Side-chain changes in a minibinder against a Xanthocytophaga transcription elongation factor

The binder covers a surface of this Xanthocytophaga transcription elongation factor where helices meet a largely hydrophobic patch of strands and loops. It is a 79-residue minibinder with three helices, the first two making most of the contacts. All structures and binding outcomes here come from computation, and none has been measured.

Target sequence: MELTEYKKQIIQSCRKALEASEQVTQQTITQRITDATDSDEEGWSDKYESKDEEMIEDNRQLEPHMDFLRQELVQLDGIDEVAINAEVGKWAVVITDSIHFFIGVSTPFKVNGEDFMAISTNAPIYSVMKGKKEGDKFSFNGKNYKIKQVF

Starting binder: MSARFRARFQLAAQLLNYLQSRGPGSENAERLADLMEKLLRIASGEISPAEAAEEIERILAGLAEILERERERERERER

Predicted structure:
Amino acid sequence: MELTEYKKQIIQSCRKALEASEQVTQQTITQRITDATDSDEEGWSDKYESKDEEMIEDNRQLEPHMDFLRQELVQLDGIDEVAINAEVGKWAVVITDSIHFFIGVSTPFKVNGEDFMAISTNAPIYSVMKGKKEGDKFSFNGKNYKIKQVF
Amino acid sequence: MSARFRARFQLAAQLLNYLQSRGPGSENAERLADLMEKLLRIASGEISPAEAAEEIERILAGLAEILERERERERERER
């Protein structure tokens, strides 16, 4: 498989994983709304309005990371899939002797049975691999990684 | 592993990323890095499926505590 085709496949698999995470989080919000409307046999008075306000407040706690997740999906849509990187940086793929990484967003995913972990540039493990190239090594929390390929 | 485990794993990764993006205070930075390492052990298959299922719930609990404390700090600052 050509390297640019492989990178496109990696990005697509990452996108599917983020979309699945968005759907699960949205379903959690929907379930909380449904639970509020299925409340007890009591009338529709101020009690139901109060429960609706509590469910709205709970959903507001989830909304900030939903916004963040949606921003990550927008970022993925804007990347140049044909770009091949020589060193670890944003939107690079990092093949190691252990799990592989994709830099820019955060989600676990698989490509052709191989384990990948998308990590954001805010992750501490990115700080220790940033700028490294094929053949380089890095360590994170006592574990050593050898970089086999960057693209 | 179950569909539920995969969903919880994805949620943990997203919450961890969200909290890291907000620039946690120094007291939470080490804790978030530790939780990241544990998440990576699950992702790499270094622990058994039964251990992974238990560990992901502990990671989620830790992330929820950090999120709750950040909410409390924001409310106190708005007073």

Each mutant is built on the current lead, initially the starting binder, and compared with it. Changed residues always belong to the binder.

The first mutant pairs E37K and L40D in helix 2, where Glu37 rests against target Asn141 and Leu40 against target Met117 and Phe140. The pair is predicted to be severely damaging, and no reliable binding pose emerges. Burying aspartate among hydrophobic groups is probably costly, though the charge reversal at 37 may contribute.

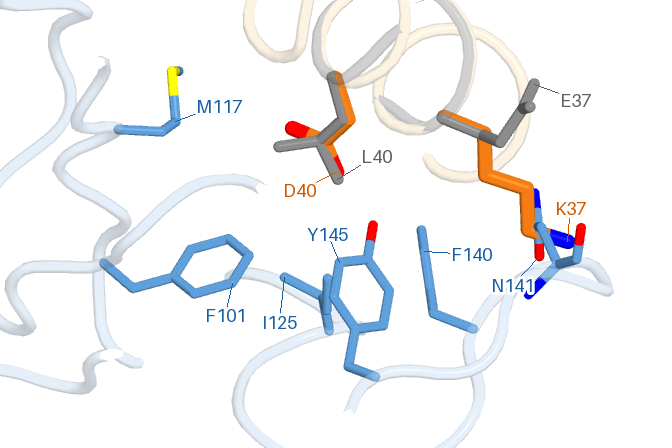
L40D and E37K laid onto the earlier pose near target Met117, Phe140 and Asn141, with old side chains gray, new ones orange and target residues blue. Each close-up shows one of several predicted models, with close polar atoms joined by dashes; the text follows the consensus of the predictions, so the two can differ.

Next come L15V and L40A. Leu15, in helix 1, touches target His65, while Leu40 meets Met117 and Phe140. This mutant is computed to be highly unfavorable, with its placement uncertain. Both side chains stay nonpolar but shrink, so either could leave a gap.

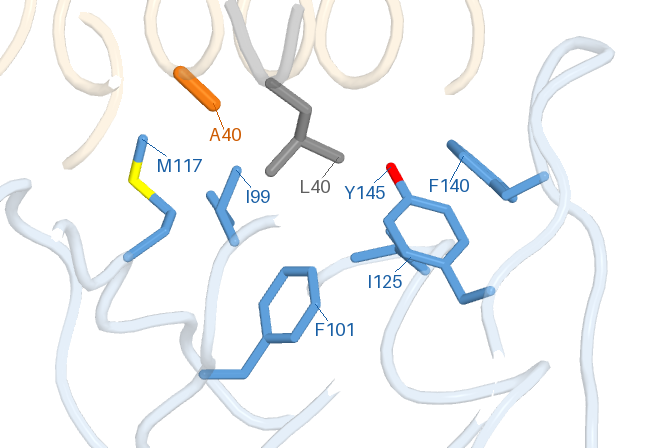
L40A with target Ile99, Phe101, Met117, Ile125 and Phe140.

Q20R and M36E alter one residue in each main helix. Gln20 grazes target Asn122, Ala123 and Pro124, and Met36 lies against target Ile119 and Phe140. Together they are predicted to be strongly deleterious. No dependable complex is available to inspect, and this mutant alone cannot show which new charge is responsible.

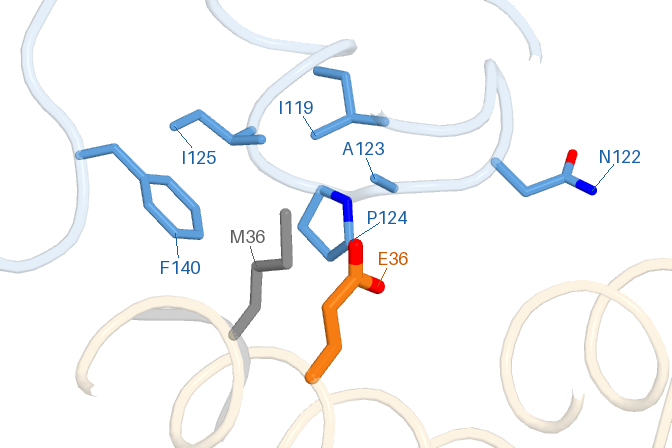
M36E with target Ile119, Ala123, Pro124, Ile125 and Phe140.

Another mutant combines A13S, L40M and R71P. The backbone of Ala13 hydrogen-bonds to target Ser106, Leu40 sits on Met117 and Phe140, and Arg71 in helix 3 touches target Gln61. The set is predicted to be very damaging and leaves the pose unresolved. Proline may disrupt helix 3, and flexible methionine may fit less snugly than leucine, but their effects cannot be separated from that of A13S.

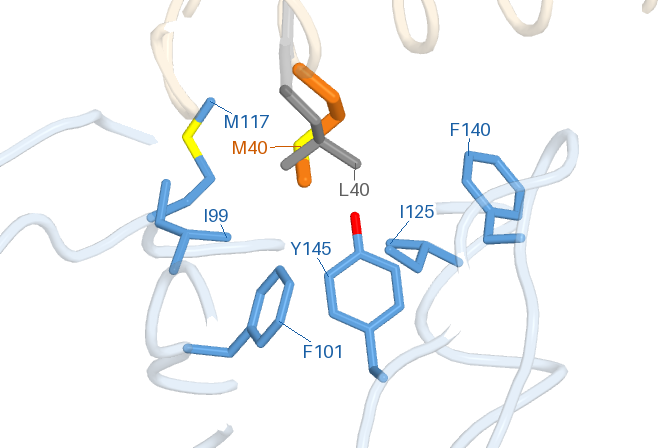
L40M among target Ile99, Phe101, Met117, Ile125 and Phe140.

S21D, E37D and R71K replace residues that touch target Phe68, Asn141 and Gln61, respectively. The trio is computed to be unfavorable, without a trustworthy pose. Two changes preserve charge while altering reach, and S21D puts an acid beside an aromatic ring. Any of them could matter.

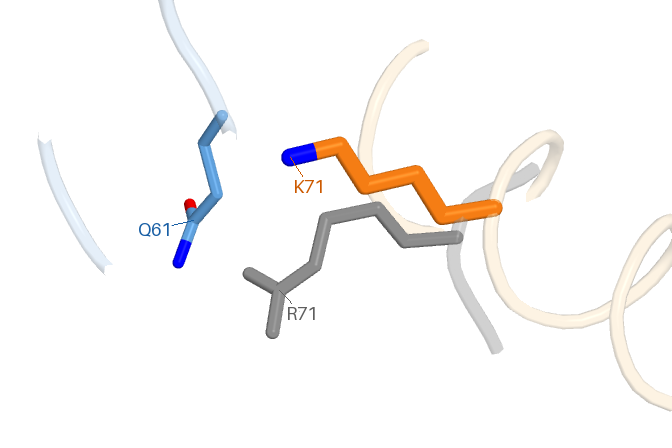
R71K laid onto the earlier pose beside target Gln61.

M36Q, L40N and A43T all fall along helix 2. Met36 and Leu40 share target Phe140, while Ala43 only brushes target Ile99, Asp115 and Met117. The combination is predicted to be deleterious, and the binder has no well-defined position. Three added polar groups may be too many for this greasy patch.

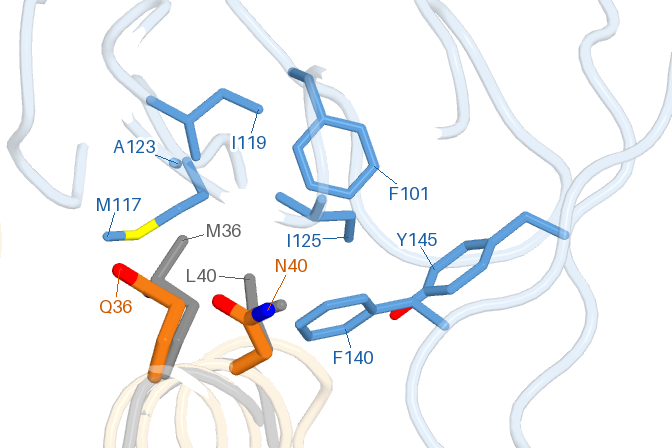
L40N and M36Q laid onto the earlier pose near target Met117, Ile119 and Phe140.

S44W acts alone near the end of helix 2, where Ser44 lightly touches target Ser98, Ile99 and Lys143. It is predicted to be heavily damaging, with no convincing pose. There may be too little room for an indole ring.

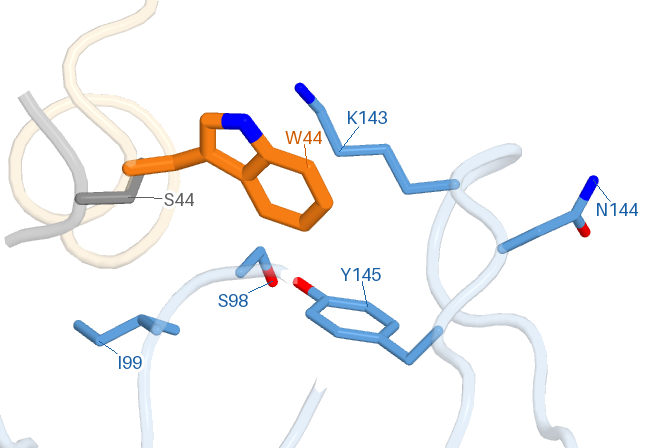
S44W with target Ser98, Ile99, Lys143, Asn144 and Tyr145.

S44T adds just a methyl group to the same serine at the edge of the target's Ile99 patch. It is computed to be unfavorable, though less so than tryptophan, and the placement is again uncertain. Both results would fit a tight space, and threonine's branching also suits helices poorly.

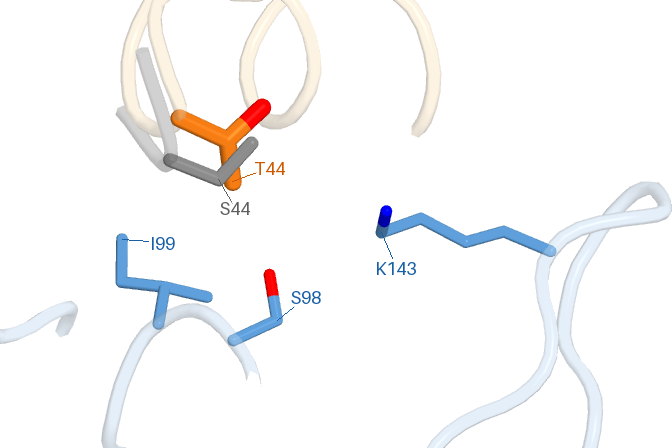
S44T beside target Ser98, Ile99 and Lys143.

L40P replaces the leucine lying on target Met117 and Phe140. This single change is predicted to be deeply deleterious and yields no credible complex. Proline probably both removes packing and distorts helix 2. Every mutant lacking Leu40 has fared worse, although only this one isolates the position.

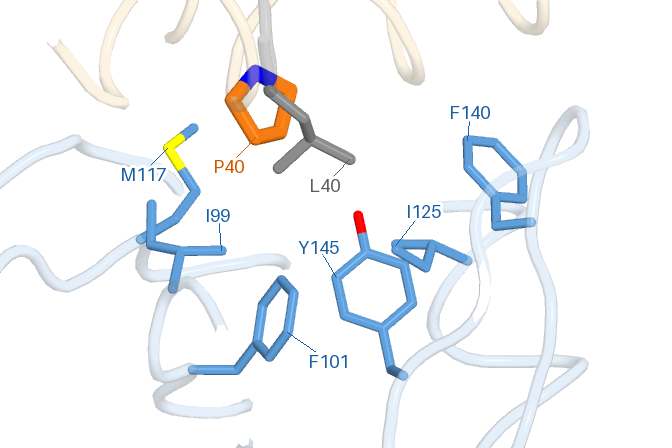
L40P laid onto the earlier pose near target Met117, Ile125 and Phe140.

M36E now comes with G62A. Met36 contacts target Ile119 and Phe140, whereas Gly62 in helix 3 has no lasting target contact. The pair is predicted to be advantageous and becomes the current lead. Glu36 lies against target Ala123, Pro124, Ile125 and Phe140 and hydrogen-bonds to the Ile125 backbone, which may offset the cost of bringing in a charge. Ala62 stays off the target but could steady its helix. Neither earns sole credit, but the earlier loss with M36E now points toward Q20R or that particular pairing.

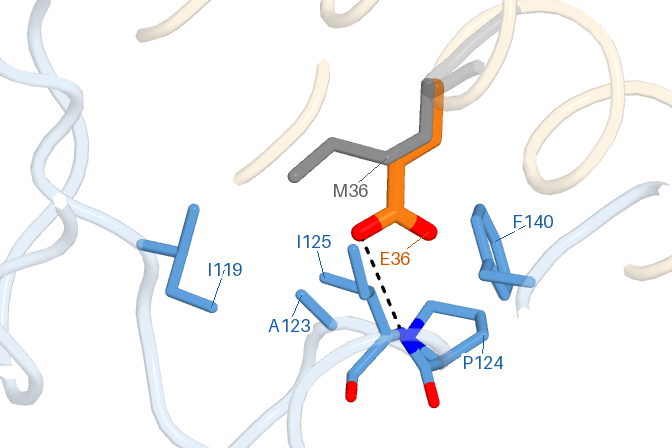
M36E with target Ile119, Ala123, Pro124, Ile125 and Phe140.

Q14Y changes a helix 1 glutamine that rests on target Leu69. The result is computed to be strongly unfavorable. Tyr14 instead hydrogen-bonds to target Gln61 and meets Pro64, His65 and Phe68. The binder shifts, with its Leu40 picking up target Met117 and its Ser44 target Ile99. The ring probably cannot fit the original arrangement, and the new contacts do not compensate.

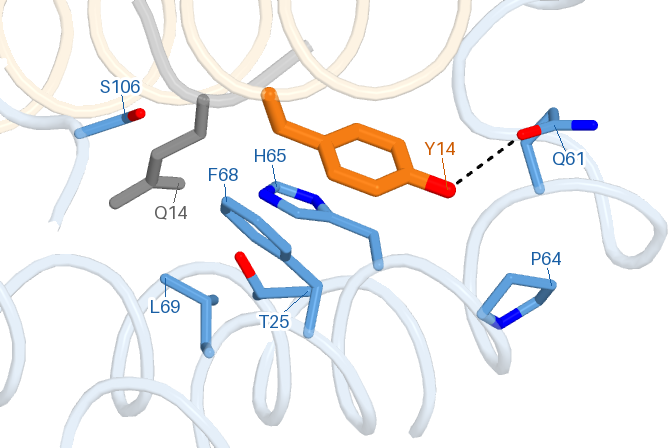
Q14Y with target Gln61, Pro64, His65, Phe68 and Leu69.

N17D affects a helix 1 asparagine that touches target Phe68 and Ser106 and hydrogen-bonds to Glu72 and Ser120. It is predicted to be beneficial and joins the current lead. Asp17 keeps the packing and the Ser120 bond, but loses the bond to Glu72 and places a like charge near it. A carboxylate may accept the serine's hydrogen bond more strongly, yet the contacts do not clearly explain the gain.

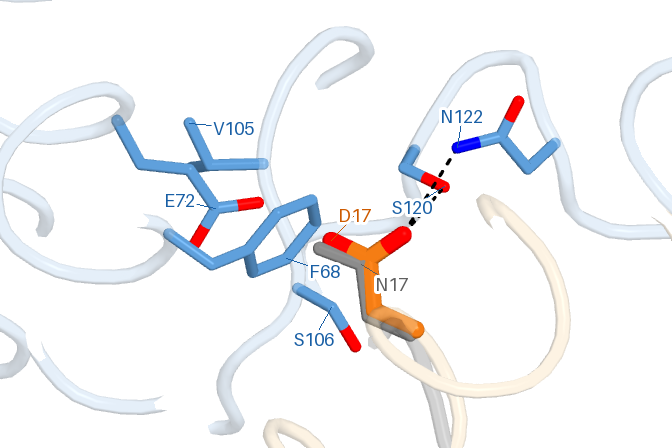
N17D with target Phe68, Glu72, Ser106, Ser120 and Asn122.

Q14Y, L15W and A33Y introduce three aromatic rings. Gln14 touches target Leu69, Leu15 touches His65, and Ala33 in helix 2 skims Pro124, Phe140 and Asn141. The mutant is predicted to be severely deleterious. Tyr14 meets target Pro64, His65 and Phe68, Trp15 meets Gln61, and Tyr33 meets Pro124 and Phe140. The binder moves and makes some other contacts, but its Gln10 leaves target Pro108, Ala13 loses the Ser106 bond and Asp17 leaves Phe68. Since Q14Y alone also shifts the pose, it is a likely contributor.

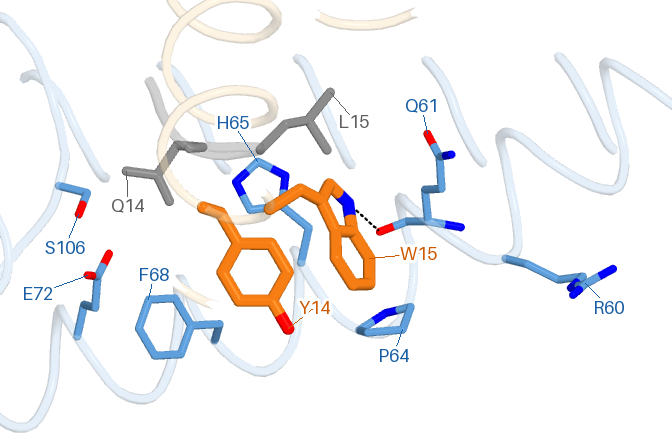
Q14Y and L15W near target Gln61, Pro64, His65 and Phe68.

A43F enlarges a helix 2 alanine that contacts target Met117 in the current lead. This change is computed to be favorable and is carried forward. Phe43 spreads over target Ile99, Pro108, Asp115, Phe116 and Met117. The binder's Phe9 also gains Met117, while its Leu40 and Ser44 gain Ile99. The ring seems to fill a mostly nonpolar space that alanine left open.

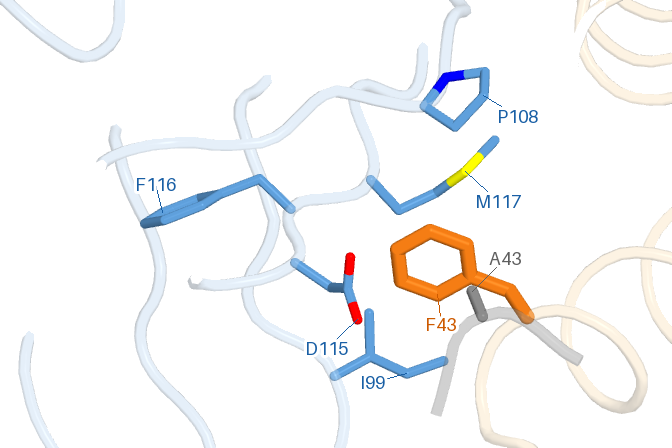
A43F with target Ile99, Pro108, Asp115, Phe116 and Met117.

D17T replaces the aspartate that touches target Phe68 and Ser106, bonds to Ser120 and sits near Glu72. It is predicted to be highly damaging, and no reliable pose remains. Relieving the like-charge pairing is evidently not enough. Threonine probably lacks the shape and reach that asparagine and aspartate share for bonding to Ser120.

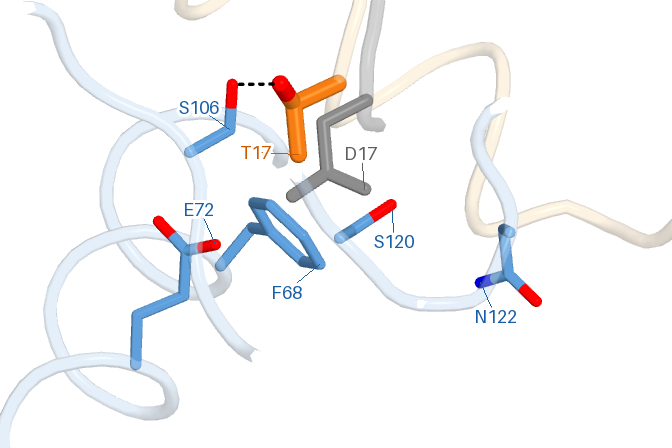
D17T with target Phe68, Glu72, Ser106, Ser120 and Asn122.

R6Q, Q20L and G25S come together. Gln20 rests on target Asn122, while Arg6 in helix 1 and Gly25 in the following loop have no persistent target partners. The set is predicted to be advantageous and becomes the current lead. Leu20 still touches Asn122, and the other two remain off the target. The contacts leave the gain unexplained, and it cannot be assigned to one change.

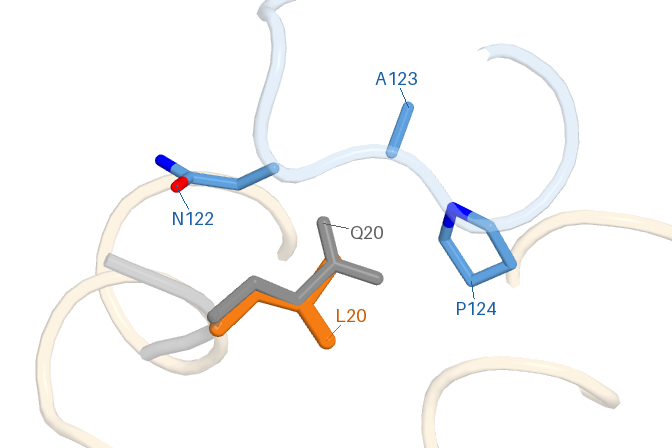
Q20L beside target Asn122, Ala123 and Pro124.

That lead is the best design overall, carrying R6Q, N17D, Q20L, G25S, M36E, A43F and G62A. It is predicted to bind far better than the starting binder, with a confidently modelled interface.

Final binder: MSARFQARFQLAAQLLDYLLSRGPSSENAERLADLEEKLLRIFSGEISPAEAAEEIERILAALAEILERERERERERER

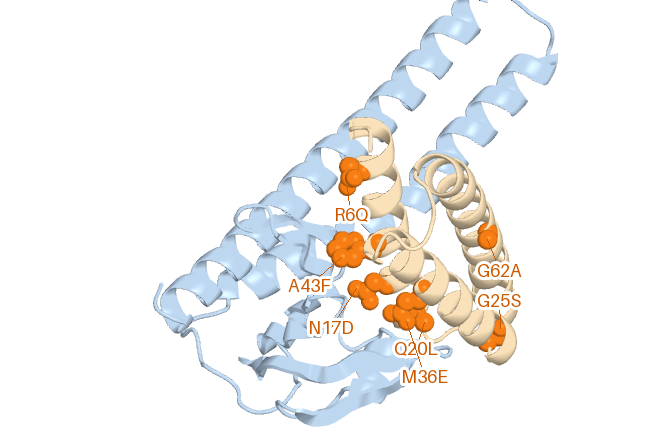
The final complex, with the target pale blue, the binder pale orange and side chains that differ from the start as orange spheres.

The predictions favor a binder that covers the target's patch around Ile99, Pro108, Met117, Ile125 and Phe140 with hydrophobic side chains: leucine at 40 and phenylalanine at 43, supported by Phe9. Beside these, glutamate at 36 can reach the target's Ile125 backbone, though its benefit appears only together with G62A. At the rim, binder Glu46 pairs with target Lys143.

On helix 1, the predictions favor a short hydrogen-bond acceptor at 17 facing target Ser120, with aspartate ahead of asparagine. Binder Leu15, Tyr18 and Ser21 cover the target helix bearing Pro64, His65 and Phe68, while binder Gln10, Gln14 and the Ala13 backbone supply hydrogen bonds. The models argue against tyrosine at 14, threonine at 17, proline at 40 and enlarging Ser44 to threonine or tryptophan. Combined changes also caution against other replacements for Leu40 and against arginine at 20. Added bulk is favored where there appears to be room, as at 43, and disfavored where it moves the binder out of position.